Recognition of a Bacillaceae cytoplasmic protein by an antibody Fv

The target is a cytoplasmic protein from Bacillaceae, possibly a single domain of it: MENHVKKAHRFSLNNRKDLEKDTICGCFYCLKIFSPVEITEWWDNEDTAVCPHCGIDSVIGESSGFPITKMFLKEMHKERF

The starting antibody Fv, with each chain numbered sequentially and its residues prefixed H: (heavy) or L: (light): VH: EVQLVQSGAEVKKPGASVKVSCKASGYTFTTSLIYWVRQAPGQGLEWIGEINTNGEFTNFNEKFKSRATLTVDTSTSTAYLELSSLRSEDTAVYYCARRRPQDYWGQGTLVTVSS VL: DIQMTQSPSSLSASVGDRVTITCKASQNIYSKLAWFQQKPGKAPKGLIYSASSLQSGVPSRFSGSGSGTDFTLTISSLQPEDFATYYCQQTYKPLWTFGQGTKVEIK

Predicted complex (target, then binder):
Amino acid sequence: MENHVKKAHRFSLNNRKDLEKDTICGCFYCLKIFSPVEITEWWDNEDTAVCPHCGIDSVIGESSGFPITKMFLKEMHKERF
Amino acid sequence: EVQLVQSGAEVKKPGASVKVSCKASGYTFTTSLIYWVRQAPGQGLEWIGEINTNGEFTNFNEKFKSRATLTVDTSTSTAYLELSSLRSEDTAVYYCARRRPQDYWGQGTLVTVSS
Amino acid sequence: DIQMTQSPSSLSASVGDRVTITCKASQNIYSKLAWFQQKPGKAPKGLIYSASSLQSGVPSRFSGSGSGTDFTLTISSLQPEDFATYYCQQTYKPLWTFGQGTKVEIK
């Protein structure tokens, strides 16, 4: 379980290509689950999503292979923050 | 244009409470997070805490957690910081700010705590 | 908690000078660092995010560099409106700690 959470973190970086084909994503800082079409700000040369709800670059999409659920996002939050 | 307009200066006695308001305009209030920072006279900046605009997420500097309450009123696009059990070292300018997509700060609210 | 230490605490400079301010984090924060400018009696204003990215509307004479623990704000040619106090802030994890500030004064 903890190993899965640590592995998931990398999918919040340089994730634009993946997010552009996803239909659901979540923020593991503020725990909001939302559509990637809401993302308007990108960091790291326009390649890393910034959460439109809290402004932290902590967004993970369904194409990561990890569950986009409040429960999993809370585990990522605890590990990273 | 984005604006955050805060309530006016307050003078309080030790042990009292203060409630600072922060009214937002020029953007969709319900899609942002509001954070609060204070600055004692001649001192640096200290993060107090933050709240999302539907009130479902809060996070606090542990130093303030027992005395600070953050709330929002979406019908008026207003965020509030309430700080209780005031002490003289709570004398500071209190700022609200929107973190993203671009930083915007309120004008600050001076709270003076003196006996 | 991540400590942020700025150097120097203050400096005096003339218009046209190159000014360098450093910020050191007590642990690796990658590139998660912001710089703010604050003029007397005013709220802080964001200058730089993610260590080196300029906020919209910020003059190009401001630049940021660094990663890991050591970061630098540079003003390439100081202007009269740049006399202010500058703060770094780590944006890696709560607490979102600020440096103690660097006051830039006219010589």

All structures and binding outcomes here are predictions drawn from modeled interfaces, not measurements.

Trial 1. The change is H:L33→Y in CDR-H1, where the leucine rests against target C54. Predicted binding is weaker, and the starting design remains the parent sequence. The tyrosine touches both H53 and C54 of the target, but L:W96 loses its contact with target I56. The larger ring may gain its extra reach at the cost of a close fit elsewhere.

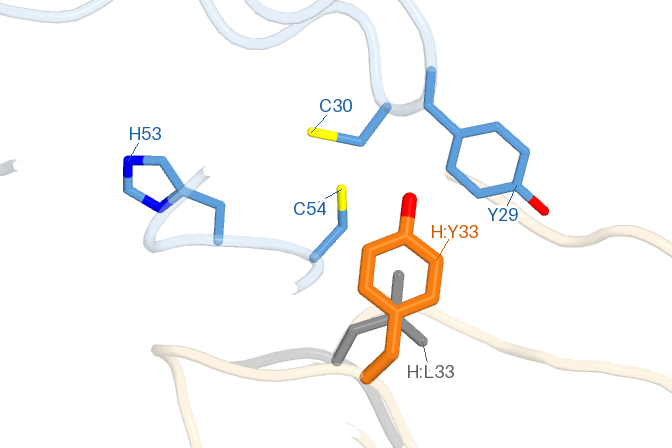
H:L33→Y near target Y29, C30, H53 and C54, with the old side chain in gray, the new one in orange and target residues in blue. Here and below, any dashes link polar atoms that lie close in one sampled model; some don't hold up in repeat predictions, and the text doesn't count them.

Trial 2. H:F57→L replaces a CDR-H2 ring that lies against target Y29 and C30. Predicted binding is essentially unchanged, so the parent sequence is kept. Leucine covers the same two residues, and H:P101 picks up a contact with target E41. This patch appears to accept a nonpolar side chain whether or not it is aromatic.

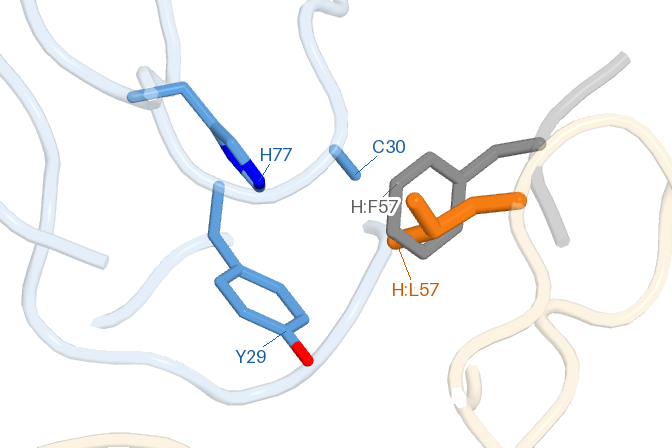
H:F57→L with target Y29, C30 and H77.

Trial 3. In CDR-L2, L:S50→I alters a serine that only grazes target W43. The variant outperforms the parent sequence in silico by a wide margin and takes its place. Isoleucine packs against the tryptophan, which framework residue L:Y49 also contacts. A small hydroxyl group offers little to the broad indole ring, whereas a branched hydrocarbon can shield it from water, and that added burial is the likely source of the gain.

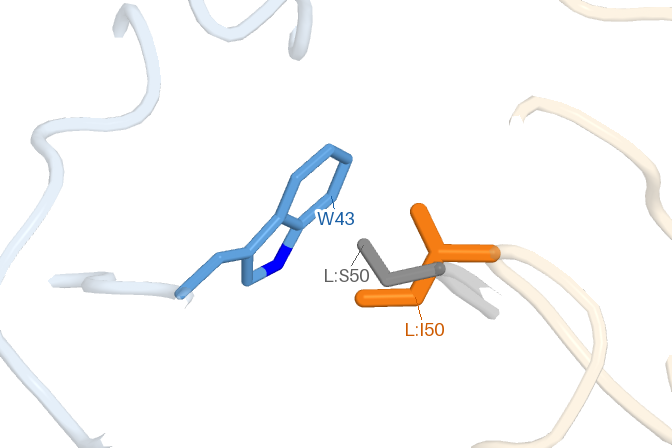
L:S50→I beside target W43.

Trial 4. L:Y49→H changes the framework tyrosine that leans on target W43. Predicted binding is weaker, and the change is dropped. Histidine still reaches the tryptophan, so no contact obviously disappears. Its ring is smaller and more polar, however, and probably makes a poorer partner for the indole.

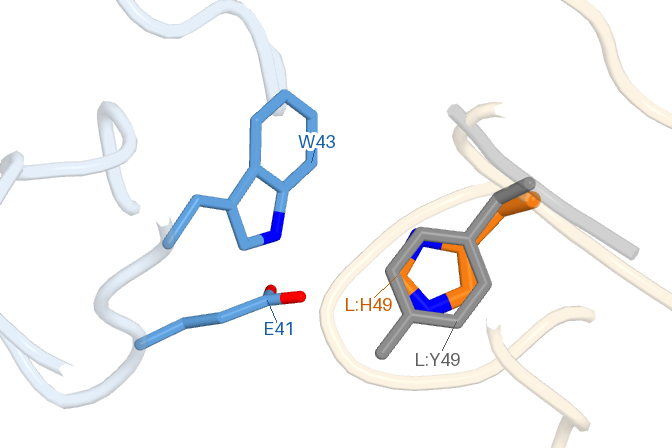
L:Y49→H with target E41 and W43.

Trial 5. Two changes come together, H:R100→K in CDR-H3 and L:Y92→L in CDR-L3. The arginine forms a salt bridge with target E41 and lies along C54 and G55, while the tyrosine packs against target R80 and shares a backbone hydrogen bond with it. The pair underperforms in silico and is not kept. Lysine preserves the salt bridge and the G55 contact but leaves C54; leucine gives up R80 and merely brushes F81. The heavy chain gains contacts with target L31, K32 and H53, while L:Y49 parts from target W43 and L:P94 from target F81. The light-chain losses may outweigh those gains, though neither change can be blamed alone.

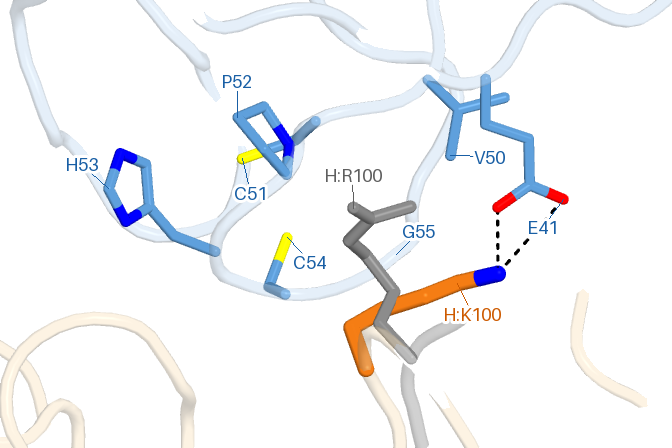
H:R100→K with target E41 and the stretch from V50 to G55.

Trial 6. L:Y92→T and L:K93→R alter neighbors in CDR-L3, the first packed and hydrogen-bonded against target R80, the second resting on target F81. Predicted binding is weaker, which leaves the parent sequence in place. Arginine maintains the F81 contact, but threonine loses R80 and has only a glancing contact with F81. Both replacements of L:Y92 release R80, suggesting that the ring helps hold it, although each comes with a second change.

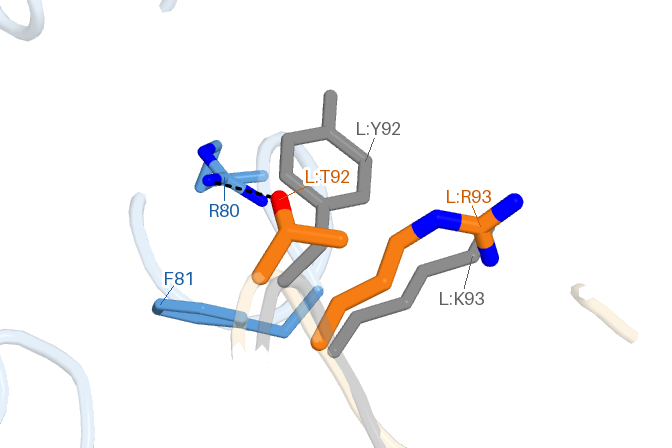
L:Y92→T and L:K93→R with target R80 and F81.

Trial 7. H:S32→P in CDR-H1 is paired with H:N54→E in CDR-H2. The serine makes only faint contact with target H53, as does the asparagine with target K32. Predicted binding is stronger, and both changes pass into the new parent sequence. Proline settles against target C54, the glutamate finds no lasting partner, and a backbone-to-backbone hydrogen bond between H:L33 and target H53 disappears. Proline may add nonpolar contact while stiffening the loop, but the glutamate could also contribute through longer-range electrostatics, and the trial does not separate them.

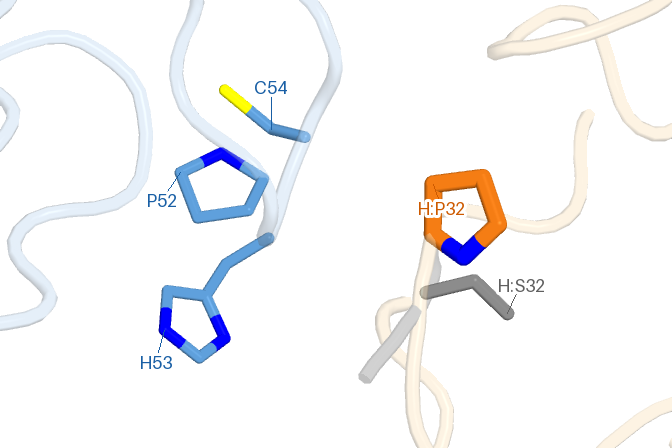
H:S32→P with target P52, H53 and C54.

Trial 8. The changes are H:E50→L in CDR-H2 and L:W96→I in CDR-L3. The glutamate packs against target Y29 and hydrogen-bonds to it, and the tryptophan spans target Y29 and I56. In silico the variant falls far below the parent sequence and is discarded. No reliable bound arrangement emerges, so its contacts cannot be described. Removing a hydrogen-bond acceptor and a large ring from around the same tyrosine plausibly undoes a central anchor.

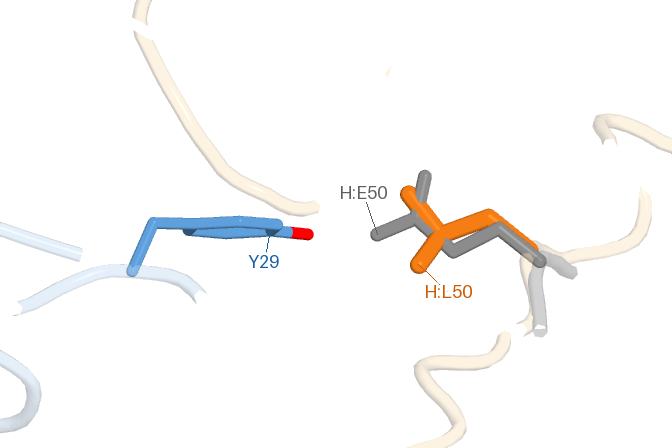
H:E50→L overlaid on the parent pose beside target Y29.

Trial 9. L:P94→K replaces the CDR-L3 proline that sits against target Y29 and F81. Predicted binding is much weaker, and the proline stays. Lysine leaves Y29 and scarcely meets F81, and H:T31 loses its contact with target H53. A compact, rigid ring seems to suit these two aromatic residues far better than a flexible charged chain, and it may also set the shape of the loop.

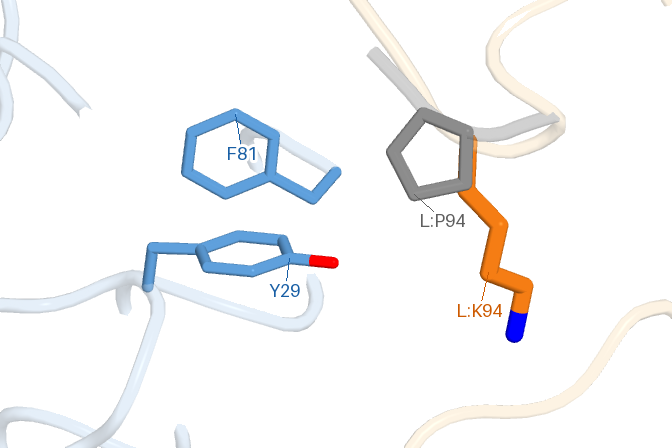
L:P94→K with target Y29 and F81.

Trial 10. H:F57→Y adds a hydroxyl to the ring lying on target Y29 and C30, and H:R100→K replaces the arginine that pairs with target E41 and touches G55. The combination underperforms badly in silico and is set aside. The new tyrosine hydrogen-bonds to target Y29 and packs against Y29 and H77, but leaves C30; H:L33 also reaches Y29. Lysine keeps the G55 contact without the salt bridge it made in trial 5. It may hold E41 less dependably than arginine, and the added contacts apparently do not make up for the losses.

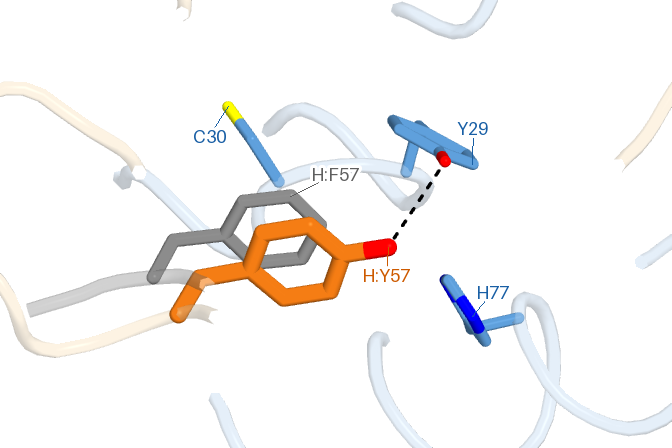
H:F57→Y with target Y29, C30 and H77.

Trial 11. H:L33→I and H:Y35→H both fall in CDR-H1, where the leucine contacts target C54 and the tyrosine lightly touches target C54 and I56. The parent sequence stands, since predicted binding is weaker. Isoleucine retains C54, while histidine makes no consistent contact with the target. These small differences explain little; altered branching at one position or a smaller ring at the other might loosen the fit.

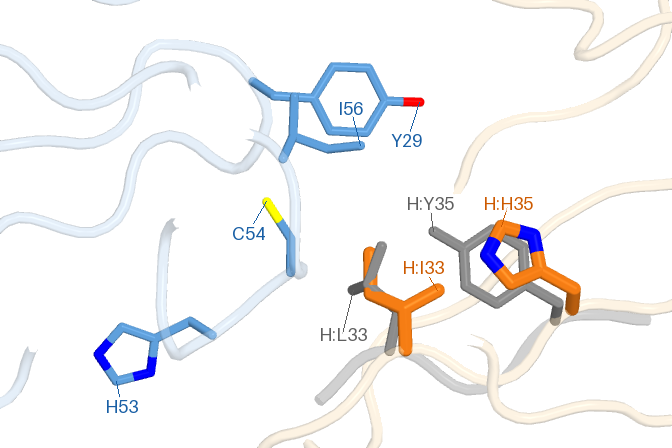
H:L33→I and H:Y35→H with target Y29, H53, C54 and I56.

Trial 12. L:K32→S replaces the CDR-L1 lysine that forms a salt bridge with target D57, and L:Y49→F removes the hydroxyl from the ring against target W43. Predicted binding is far weaker, and neither change is kept. Serine hardly reaches D57, phenylalanine no longer holds W43, and the Fv shifts on the target. The heavy chain makes new contacts with target Y29, C30 and H53, although H:T31 lets go of H53. Loss of the charge pair is a plausible cause, but L:Y49 may matter too, given trial 4.

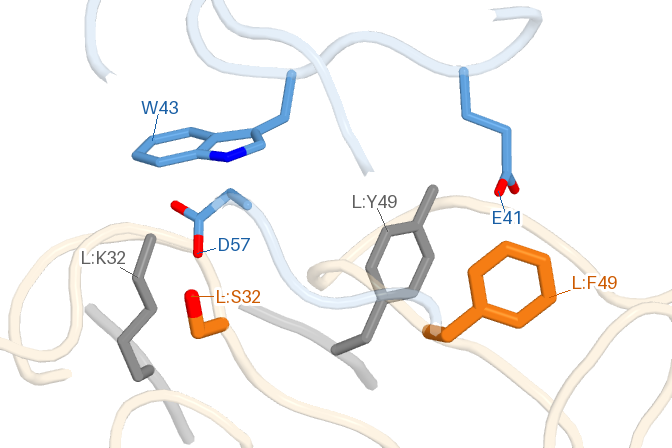
L:K32→S and L:Y49→F with target E41, W43 and D57.

Trial 13. H:N59→G removes a CDR-H2 side chain that hydrogen-bonds to target Y29. The variant performs about as well as the parent sequence in silico, and the asparagine is retained. Glycine makes no persistent contact with the target. The hydrogen bond therefore seems dispensable, perhaps because H:E50 already provides Y29 with a polar partner.

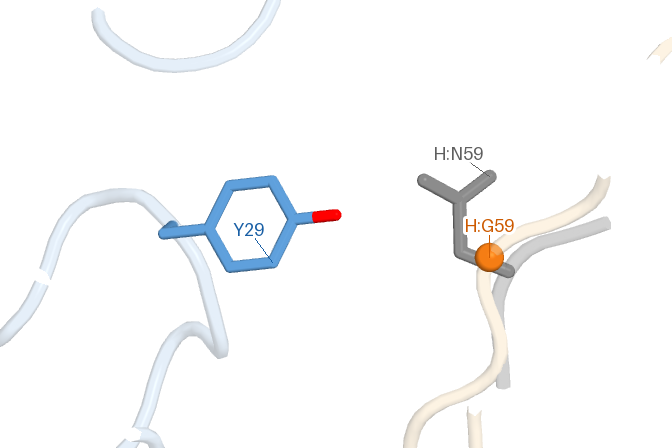
H:N59→G beside target Y29.

Trial 14. L:K93→N shortens the CDR-L3 residue that rests on target F81. Predicted binding is weaker, so the lysine remains. Asparagine exchanges that packing for a hydrogen bond to target R80, and the heavy chain gains hydrogen bonds to target H53 and C30. Meanwhile H:P32 separates from target C54 and L:Y49 from target W43. The new polar contacts probably repay less than the lost packing, since exposed hydrogen bonds must compete with water.

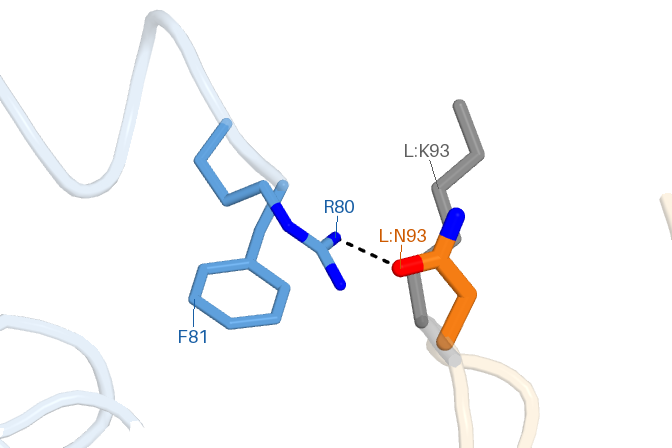
L:K93→N with target R80 and F81.

Trial 15. H:E50→Q neutralizes the glutamate that packs against and hydrogen-bonds to target Y29, while L:I50→V trims the side chain on target W43. This variant greatly underperforms in silico and goes no further. The modeling yields no trustworthy pose from which to read contacts. Both variants lacking H:E50 end this way, which suggests that the carboxylate matters, but neither tests it alone, and valine may also cover W43 less well.

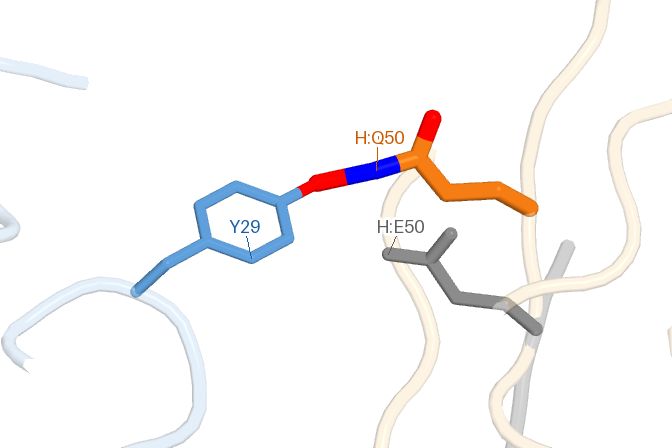
H:E50→Q beside target Y29.

Trial 16. H:T31→R, at a CDR-H1 threonine packed against target P52 and H53, accompanies H:F57→Y, at the ring on target Y29 and C30. Predicted binding is much weaker, and the parent sequence carries on. The Fv moves: arginine has no stable contact, tyrosine only skims Y29 and C30, and H:P32 loses target C54. Arginine may be too long for the threonine's place. Tyrosine at H:57 also loosens the C30 contact in trial 10, hinting that a hydroxyl is unwelcome, though it is never tried by itself.

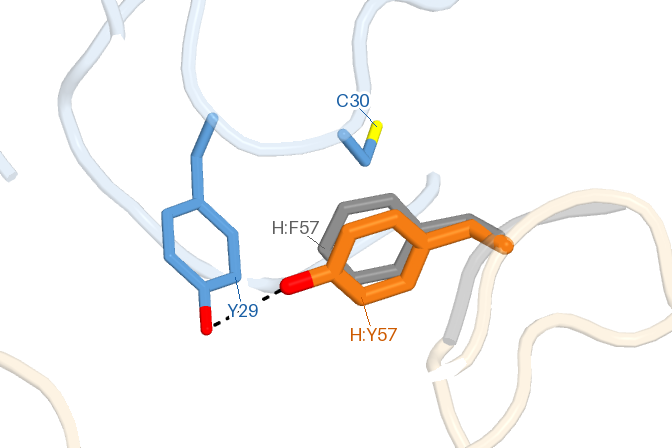
H:F57→Y with target Y29 and C30.

Trial 17. L:K93→R and L:P94→E change the CDR-L3 lysine on target F81 and the proline on target Y29 and F81. The variant trails the parent sequence by a large margin in silico and is rejected. Only marginal contacts remain, from arginine to target R80 and F81 and from glutamate to target Y29, H77 and F81. Arginine keeps its hold on F81 in trial 6, whereas replacing the proline alone is costly in trial 9, so losing the proline is the likelier cause.

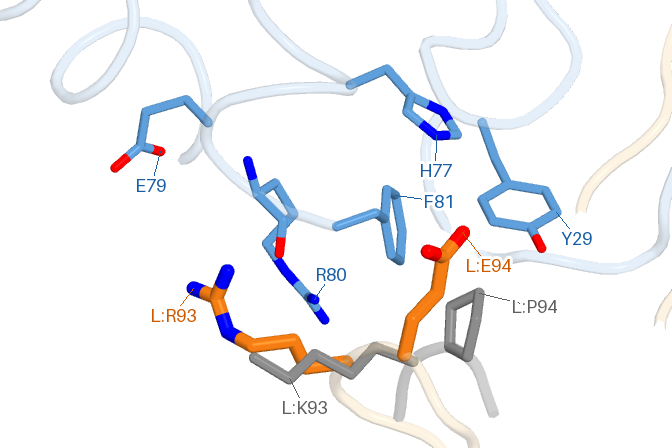
L:K93→R and L:P94→E with target Y29, H77, E79, R80 and F81.

The best design overall comes from trial 7 and carries L:S50→I, H:S32→P and H:N54→E. Its interface is modeled with confidence, and its predicted binding is far stronger than that of the starting design.

Its sequence is: VH: EVQLVQSGAEVKKPGASVKVSCKASGYTFTTPLIYWVRQAPGQGLEWIGEINTEGEFTNFNEKFKSRATLTVDTSTSTAYLELSSLRSEDTAVYYCARRRPQDYWGQGTLVTVSS VL: DIQMTQSPSSLSASVGDRVTITCKASQNIYSKLAWFQQKPGKAPKGLIYIASSLQSGVPSRFSGSGSGTDFTLTISSLQPEDFATYYCQQTYKPLWTFGQGTKVEIK

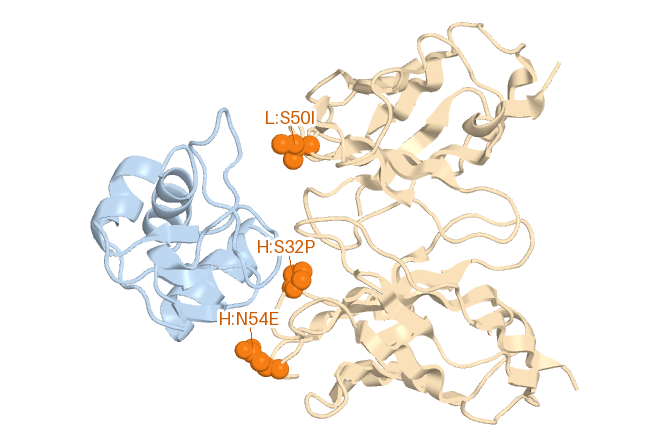
The final complex, with the target in pale blue, the Fv in pale orange and the side chains that differ from the start as orange spheres.

The predictions favor close, largely nonpolar packing on the target's loop aromatics. Target W43 is best served by a branched hydrophobic residue at L:50, the clearest single gain, with tyrosine beside it at L:49. Target Y29 is enclosed by glutamate at H:50, tryptophan at L:96, proline at L:94 and a nonpolar residue at H:57, where phenylalanine or leucine will do; its hydrogen bond from H:59 appears optional. Along target P52 to C54, the favored design places threonine, proline and leucine at H:31 to H:33. It meets target R80 and F81 with tyrosine at L:92 and the long lysine chain at L:93, and pairs target E41 and D57 with arginine at H:100 and lysine at L:32.

The predictions disfavor either charge in place of L:P94, a bulky tyrosine at H:33, histidine at L:49 and asparagine at L:93. Evidence from paired changes also argues against replacing H:E50 or L:Y92, disturbing the salt bridges, or putting tyrosine at H:57. On this target, added hydrogen bonds are not predicted to compensate for lost packing.